# Minibinder edits against a Planctomycetales acyl-CoA thioesterase

The target is a YbgC/FadM family acyl-CoA thioesterase from Planctomycetales.

Target sequence: MIYQHQIEIRVRYSETDAMGRLHHANFLNYFELGRTEQLRSLGQTYRQFEAAGLLLVVTKISVAYHRGARYDDLLQLITMTTRTTLARIDHQYALLRDNELIATANSTLACVDRQGNPQRLPEWLTIRES

Starting binder: MKKTKFKVMLAEKDGVKIMIIQIPEKKFVMIPSEVPDDYKTLDLNPEQMLKYLKKNGIKILRIFDFLNLQ

Predicted structure:
């Protein structure tokens, strides 16, 4: 099973700072949207995942900001699952405008129950490496 | 496919995953999965890119354009 998804994002005025630039924190919100829509492309939603008693929580995220973005820019976000373990899932992100990188990032999420105890990823979410 | 979708490949070198993005008009962007600020842009056509990957020991694991089937 291949877990790659691409979405378009139009930068909204409310997401920019007083200089008209996409605030660095809103890149994290875009990456979350990318993961959310990637899951949806597999026929699932985070709401359904959570209704089954499972949560995905971010344990690590690293972002490199290469170029700024502005209100009304049309961005392309590539979200790719790069690795899974028993209870963890790694993603890689590339955000582009006009074929130029805006930001690159990676994250690790842990699958937990509502008490925060580690839980096994559902098999349908795992990557087979061979 | 829509003009805004990129051809993307998952590759690996020495156990490190690499996202490779084919940018229209003869560029490839390579982004190591664990070091997001260590990307490379290569001005290569697809034939030259294949030679580059072979020369540098980079193995393609998946080509996502063929994987609309998922």
């Amino acid at each position: 099973m291949i877990y790659q998804h691409q979405i378009e994002i139009r930068v909204r005025y409310s997401e920019t700072d007083a200089m008209g630039r996409l605030h660095h924190a809103n890149f994290l919100n875009y990456f979350e949207l990318g993961r959310t829509e990637q899951l949806r492309s597999l026929g699932q939603t985070y709401r359904q995942f959570e209704a089954a008693g499972l949560l995905l929580v971010v344990t690590k995220i690293s972002v490199a900001y290469h170029r700024g973005a502005r209100y009304d820019d049309l961005l392309q976000l590539i979200t790719m699952t790069t690795r899974t373990t028993l209870a963890r899932i790694d993603h890689q992100y590339a955000l582009l405008r006009d074929n130029e990188l805006i930001a690159t990032a990676n994250s690790t999420l842990a699958c937990v129950d509502r008490q925060g105890n580690p839980q096994r990823l559902p098999e349908w979410l795992t990557i087979r490496e061979s | 496919m829509k003009k805004t979708k990129f051809k993307v490949m998952l590759a690996e070198k020495d156990g490190v995953k690499i996202m490779i993005i084919q940018i229209p008009e003869k560029k490839f962007v390579m982004i190591p999965s664990e070091v997001p600020d260590d990307y490379k842009t290569l001005d290569l056509n697809p034939e030259q890119m294949l030679k580059y990957l072979k020369k540098n020991g980079i193995k393609i694991l998946r080509i996502f354009d063929f994987l609309n089937l998922q």

All structures and binding effects described here are inferred by computation, not observed in experiments.

## The binder sheet and adjoining loops

Step 1, I31M/L67R, is predicted to bind more weakly than the starting binder, which remains the parent. On binder strand 3, M31 keeps the backbone hydrogen bond to target Q92 and the contact with target T104, but trades packing against target L101 for Q92. Loop position 67 makes no lasting contact in either form. Branched isoleucine may suit the nonpolar target L101 better, although the edits are not separated.

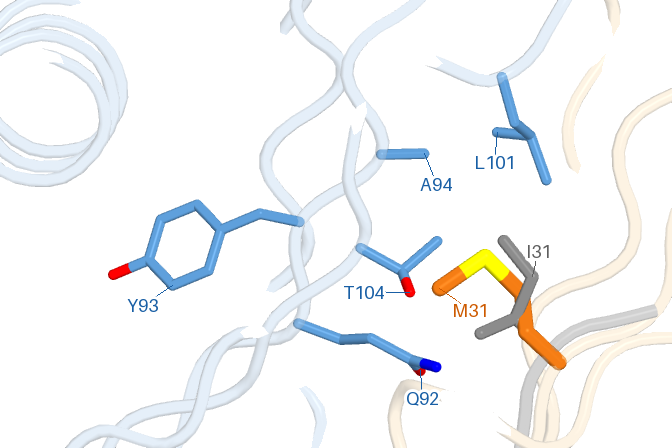
I31M near target Q92, L101 and T104, with the old side chain gray, the new one orange and target residues blue. Here and below, any dashes link polar atoms that lie close in one sampled model; the description keeps to bonds found in a majority of the models.

In step 2, L10Y/V29G/P36F, predicted affinity decreases sharply. In the parent, binder L10 rests on target M80, binder V29 on target L101, and the loop residue P36 on target S62, A64, T104 and A105. The variant cannot be placed reliably, so its contacts are unknown. Crowding by two new aromatic rings and loss of the valine side chain are both plausible causes.

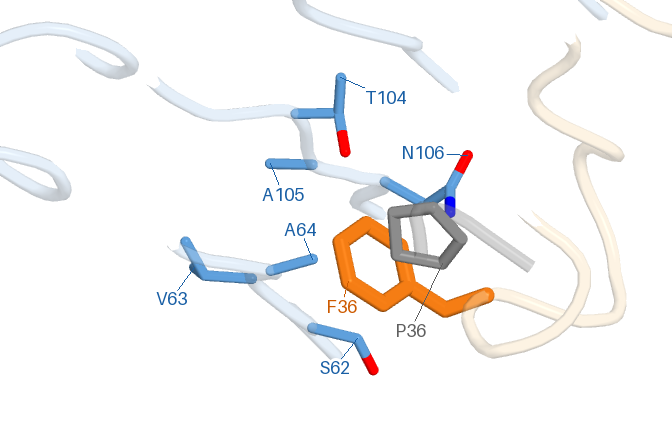
P36F beside target S62, A64, T104 and A105.

Step 3, F6H/I23V/F64M, is predicted to bind far worse. Binder F6 lies against target Q76, I78 and L96 and makes a backbone hydrogen bond to target Q6, whereas H6 retains only Q76. The shorter V23 just grazes target N99, and M64 gives up the phenylalanine's packing against target I2, Q4 and M80. The combined loss of buried surface probably accounts for the result.

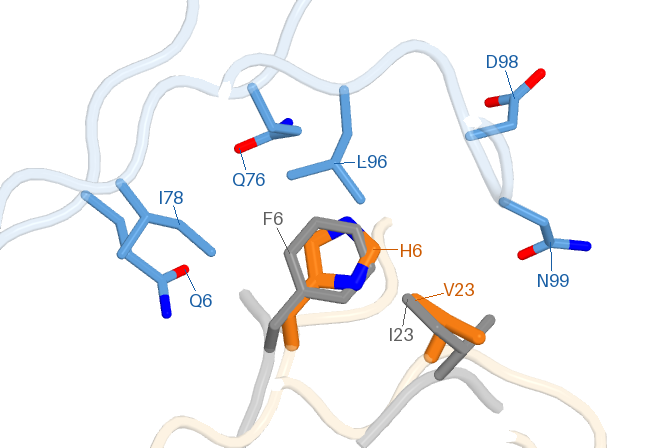
F6H and I23V with target Q6, Q76, I78, L96 and N99.

With K5D/V8N in step 4, predicted affinity decreases. D5 loses the lysine's contact with target Q6, and on strand 1, N8 only brushes target I78, where valine packs. A polar amide seems poorly suited to this hydrophobic spot, and added contacts from binder L10 and M19 apparently do not compensate.

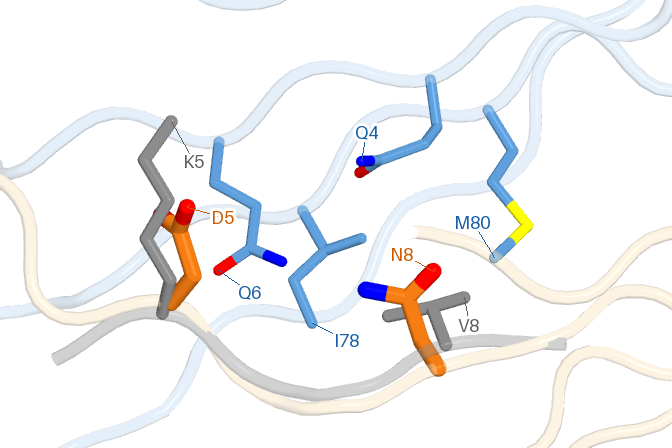
V8N and K5D near target Q4, Q6, I78 and M80.

## Binder strand 2 and the loop facing target A64 and H66

Step 5, D37A/R62W, leaves predicted affinity about the same and is not kept. Like the aspartate, A37 sits at the fringe of target A64, H66 and T104. W62 adds packing against target I2 and binder V8 reaches target M80, while binder P36 loses target A64. These changes may offset one another.

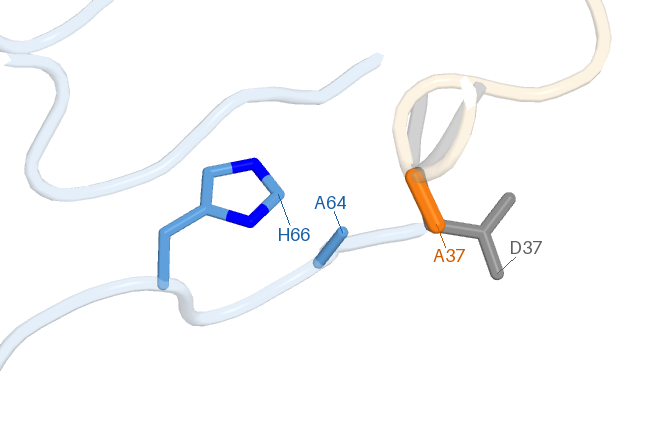
D37A beside target A64 and H66.

The K17E/D37N pair in step 6 is predicted to impair binding. Position 17 on strand 2 stays marginal to target T82, with the glutamate also skimming target R83, and position 37 remains peripheral. The contacts do not explain the decline, though the charge reversal at 17 could contribute.

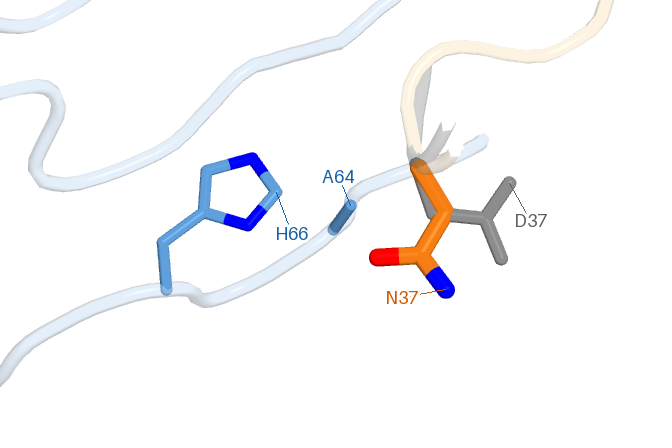
D37N beside target A64 and H66.

Step 7, I23L/V35H/Q70N, is predicted to bind more tightly and becomes the parent. L23 lies against target N99 as isoleucine does, position 35 has no persistent partner before or after, and N70 drops the glutamine's faint contacts with target I2, Q4 and L42. None of this accounts for the gain or singles out one edit.

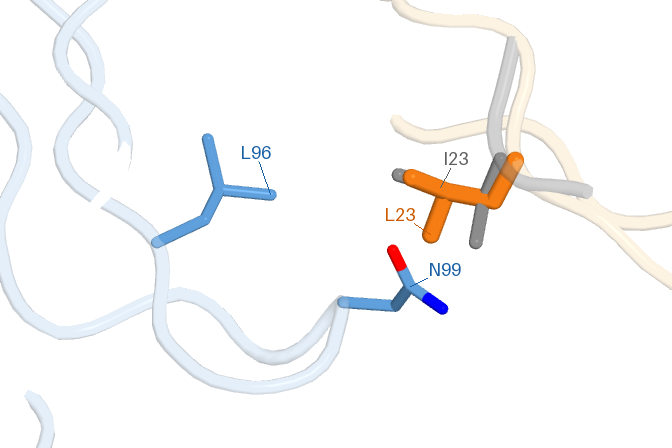
I23L near target L96 and N99.

## The target strands around I78, M80 and T104

For step 8, F6N/M19Q/Y39T, predicted affinity decreases greatly. Alongside the contacts of binder F6, the parent sets M19 of strand 2 against target I78, M80 and Q92, and loop residue Y39 against target H66 and L101. No dependable complex emerges for the variant, perhaps because all three replacements remove nonpolar surface.

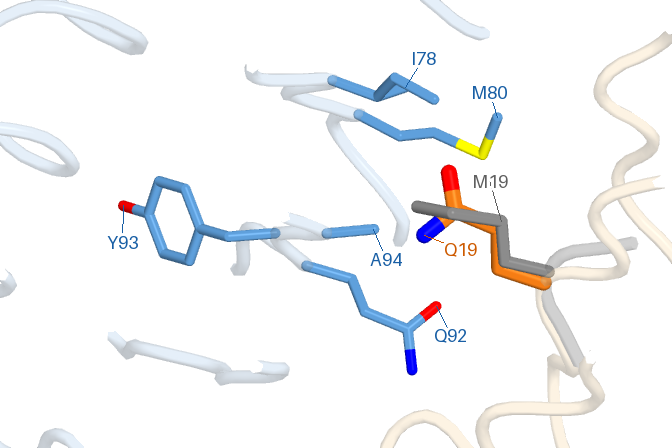
M19Q among target I78, M80, Q92 and A94.

Step 9, I21W/F64H/F66W, is predicted to bind much more weakly, and its placement is uncertain. In the parent, binder I21 meets target I78, binder F64 covers target I2, Q4 and M80, and binder F66 has no stable partner. Tryptophan may be too bulky at 21, and histidine too polar at 64.

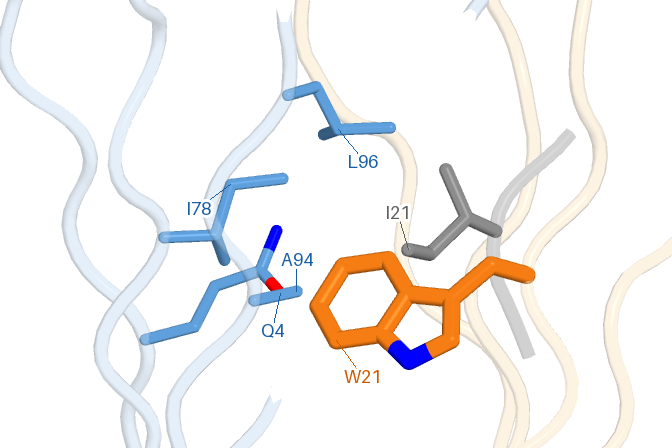
I21W near target Q4, I78, A94 and L96.

Combining M19Q/E34L/F64M in step 10 is predicted to impair binding severely. Binder E34 hardly reaches target N106 in the parent, whereas M19 and F64 both press on target M80. Disturbing this shared patch is a reasonable explanation, but the variant gives no trustworthy arrangement in which to check it.

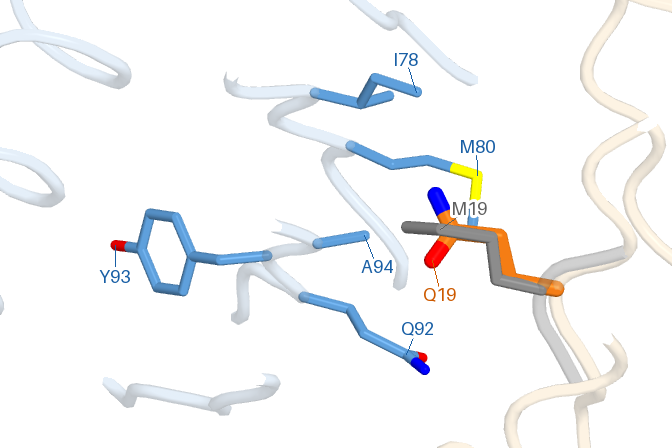
M19Q facing target I78, M80, Q92 and Y93.

Step 11, K3Y/K5I/I31P, is predicted to bind far worse, with no well-defined binding mode. The parent's K3 lies loosely by target E8, its K5 touches target Q6, and its I31 makes a backbone hydrogen bond to target Q92. Proline lacks an amide hydrogen and tends to distort strands, so it may break that pairing, although the lysine edits could also matter.

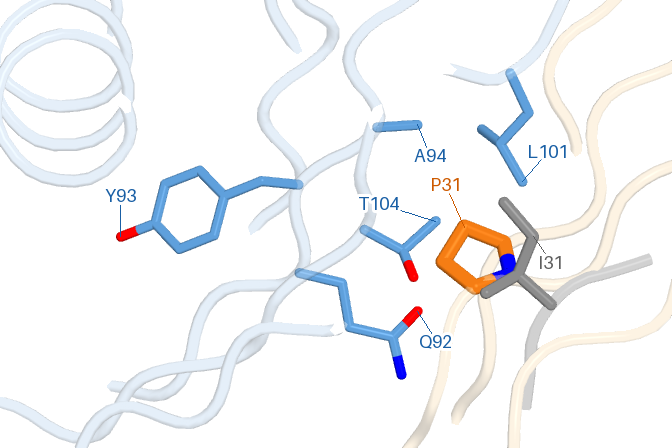
I31P beside target Q92, L101 and T104.

After I21M/F66Y in step 12, predicted affinity decreases. M21 keeps target I78 and extends to target A94 and L96, while position 66 still has no steady partner. Elsewhere, binder R62 loses a hydrogen bond to the backbone of target I2. That loss, or methionine's greater flexibility, may outweigh the wider packing.

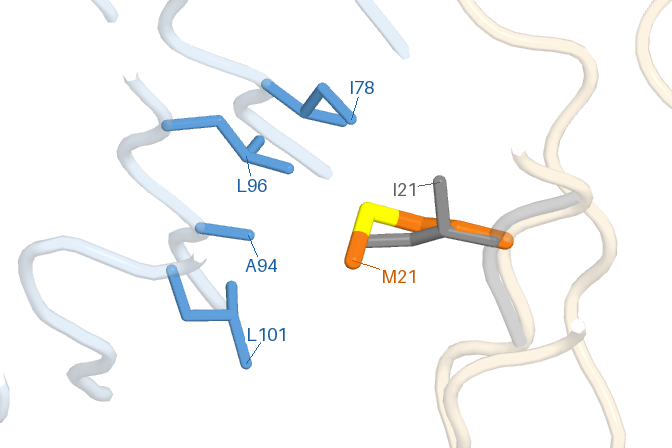
I21M with target I78, A94, L96 and L101.

Step 13, E34T/P36N/Y39E, is predicted to bind much more weakly. T34 gains a backbone hydrogen bond to target N106, and E39 hydrogen-bonds to target H66 and T104. However, N36 loses all the proline's contacts, positions 31 and 39 both leave target L101, and binder S33 loses its bond to target N106. New polar bonds, which must compete with water, seem a poor exchange for the packing of proline and tyrosine.

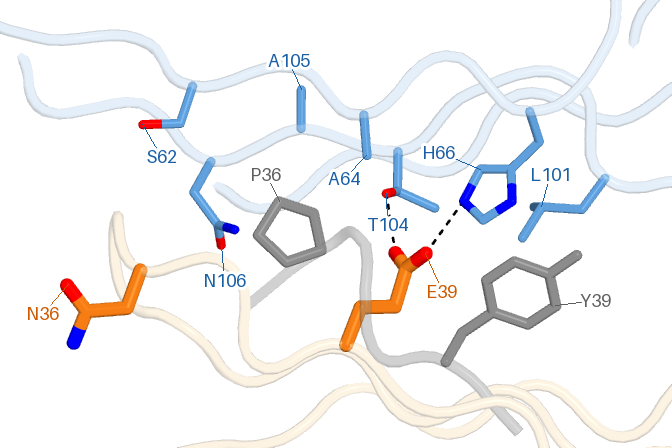
Y39E and P36N near target A64, H66, L101, T104 and A105.

With L10K/M19H in step 14, predicted affinity decreases steeply. Binder L10 packs against target I2 and M80, whereas K10 merely grazes target S130. H19 keeps target M80, adds target T82 and hydrogen-bonds to target Q92, but leaves target I78. The binder shifts, and its V29 and I31 disengage from target L101. Charged or polar groups probably fit poorly over this hydrophobic patch.

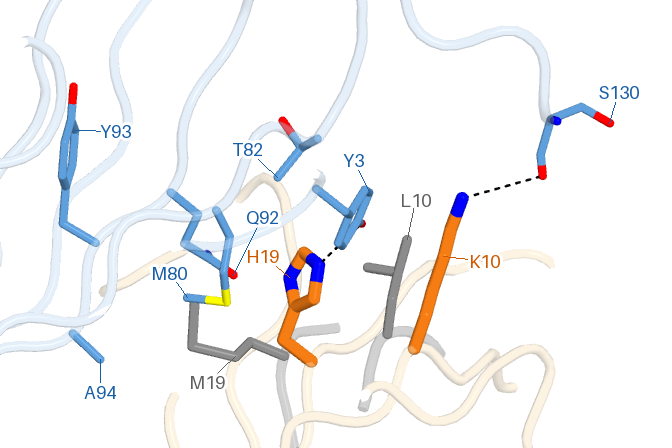
M19H and L10K with target M80, T82, Q92 and S130.

## The rim of the interface

Step 15, F6R/L69V, is predicted to improve binding and is carried forward as the parent. R6 gives up the phenylalanine's contacts and hydrogen-bonds to target N99, while position 69 remains without a lasting contact. Other binder residues take over vacated sites: D65 makes a backbone hydrogen bond to target Q6, and F66 settles on target Q76. Binder K17 also bonds to the backbone of target T82, although binder P36 loses target A64 and binder F64 loses target I2. The rearrangement plausibly underlies the gain, but neither edit is tested alone.

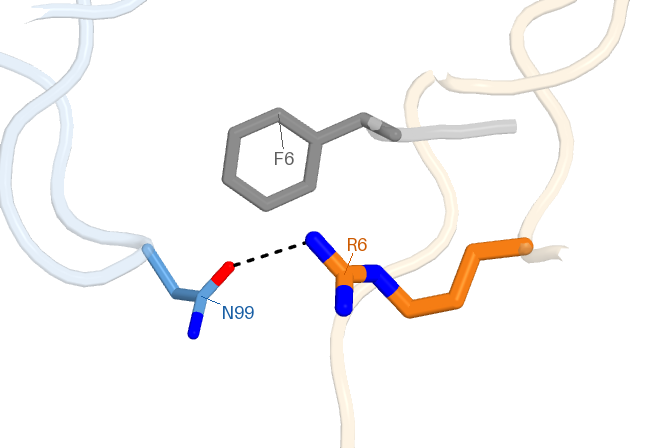
F6R near target N99, with the old binder superposed on the new pose.

The D37I/R62M/D65Q variant of step 16 is predicted to bind far worse. I37 gains packing against target A64, but M62 loses a faint contact with target I2. Binder positions 65 and 67 lose their backbone bonds to target Q6, binder F66 leaves target Q76, and binder K17 loses a salt bridge to target E129. Binder R6 now bonds to target Q6 and Q76, which apparently cannot replace the grip of strand 5 and its following loop.

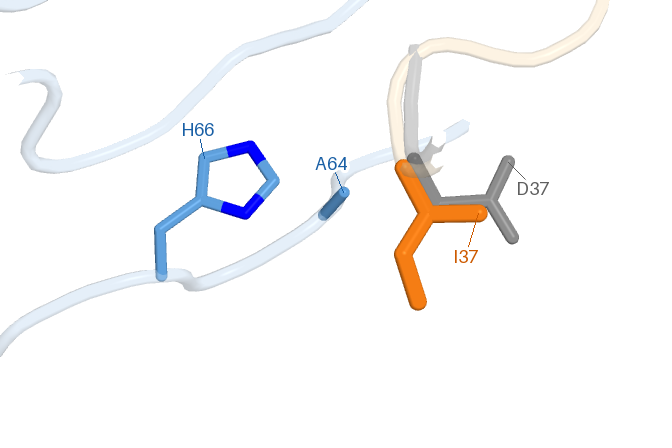
D37I beside target A64 and H66.

In step 17, K5E/K17R/P24K, predicted affinity decreases. Position 5 has no stable contact either way, and K24 touches target N99 as proline does. R17 keeps the bond to the backbone of target T82 but loses the lysine's packing there and its salt bridge to target E129, while binder M19 loses target A94. Positive charge alone may be insufficient at 17, though the other edits could contribute.

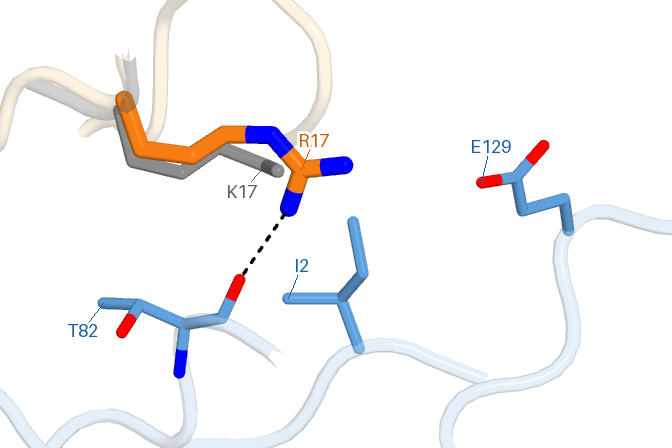
K17R near target I2, T82 and E129.

## The interface as a whole

The best design is that of step 15. It carries F6R/I23L/V35H/L69V/Q70N and is predicted to bind far more tightly than the starting binder.

Final binder: MKKTKRKVMLAEKDGVKIMIIQLPEKKFVMIPSEHPDDYKTLDLNPEQMLKYLKKNGIKILRIFDFLNVN

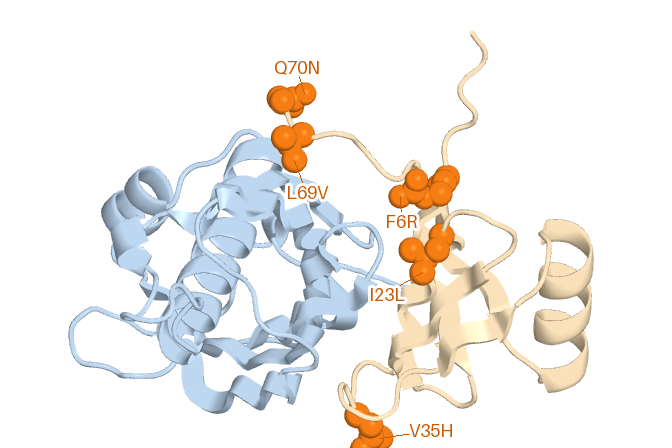
The final complex, with the target pale blue, the binder pale orange and side chains that differ from the start as orange spheres.

The predictions favor a nonpolar binder sheet over target I78 and M80, formed by V8, L10, M19, I21 and the aromatic F64. Beside it, aliphatic V29 and I31, compact P36 and aromatic Y39 of the binder cover the area around target L101 and T104. Backbone hydrogen bonds tie binder positions 31, 33 and 36 to target Q92, N106 and T104, respectively, and positions 65 and 67 to target Q6.

At the rim, the predictions favor lysine at binder position 17, reaching target T82 and E129. They accommodate arginine at 6 and leucine at 23 beside target N99, with binder F66 covering target Q76.

They disfavor polar or charged replacements in the hydrophobic center, large rings at binder positions 10, 21 and 36, glycine or proline in place of V29 or I31, and trading the packing of P36 and Y39 for polar bonds. Because every step combines edits, these preferences for individual positions remain inferences.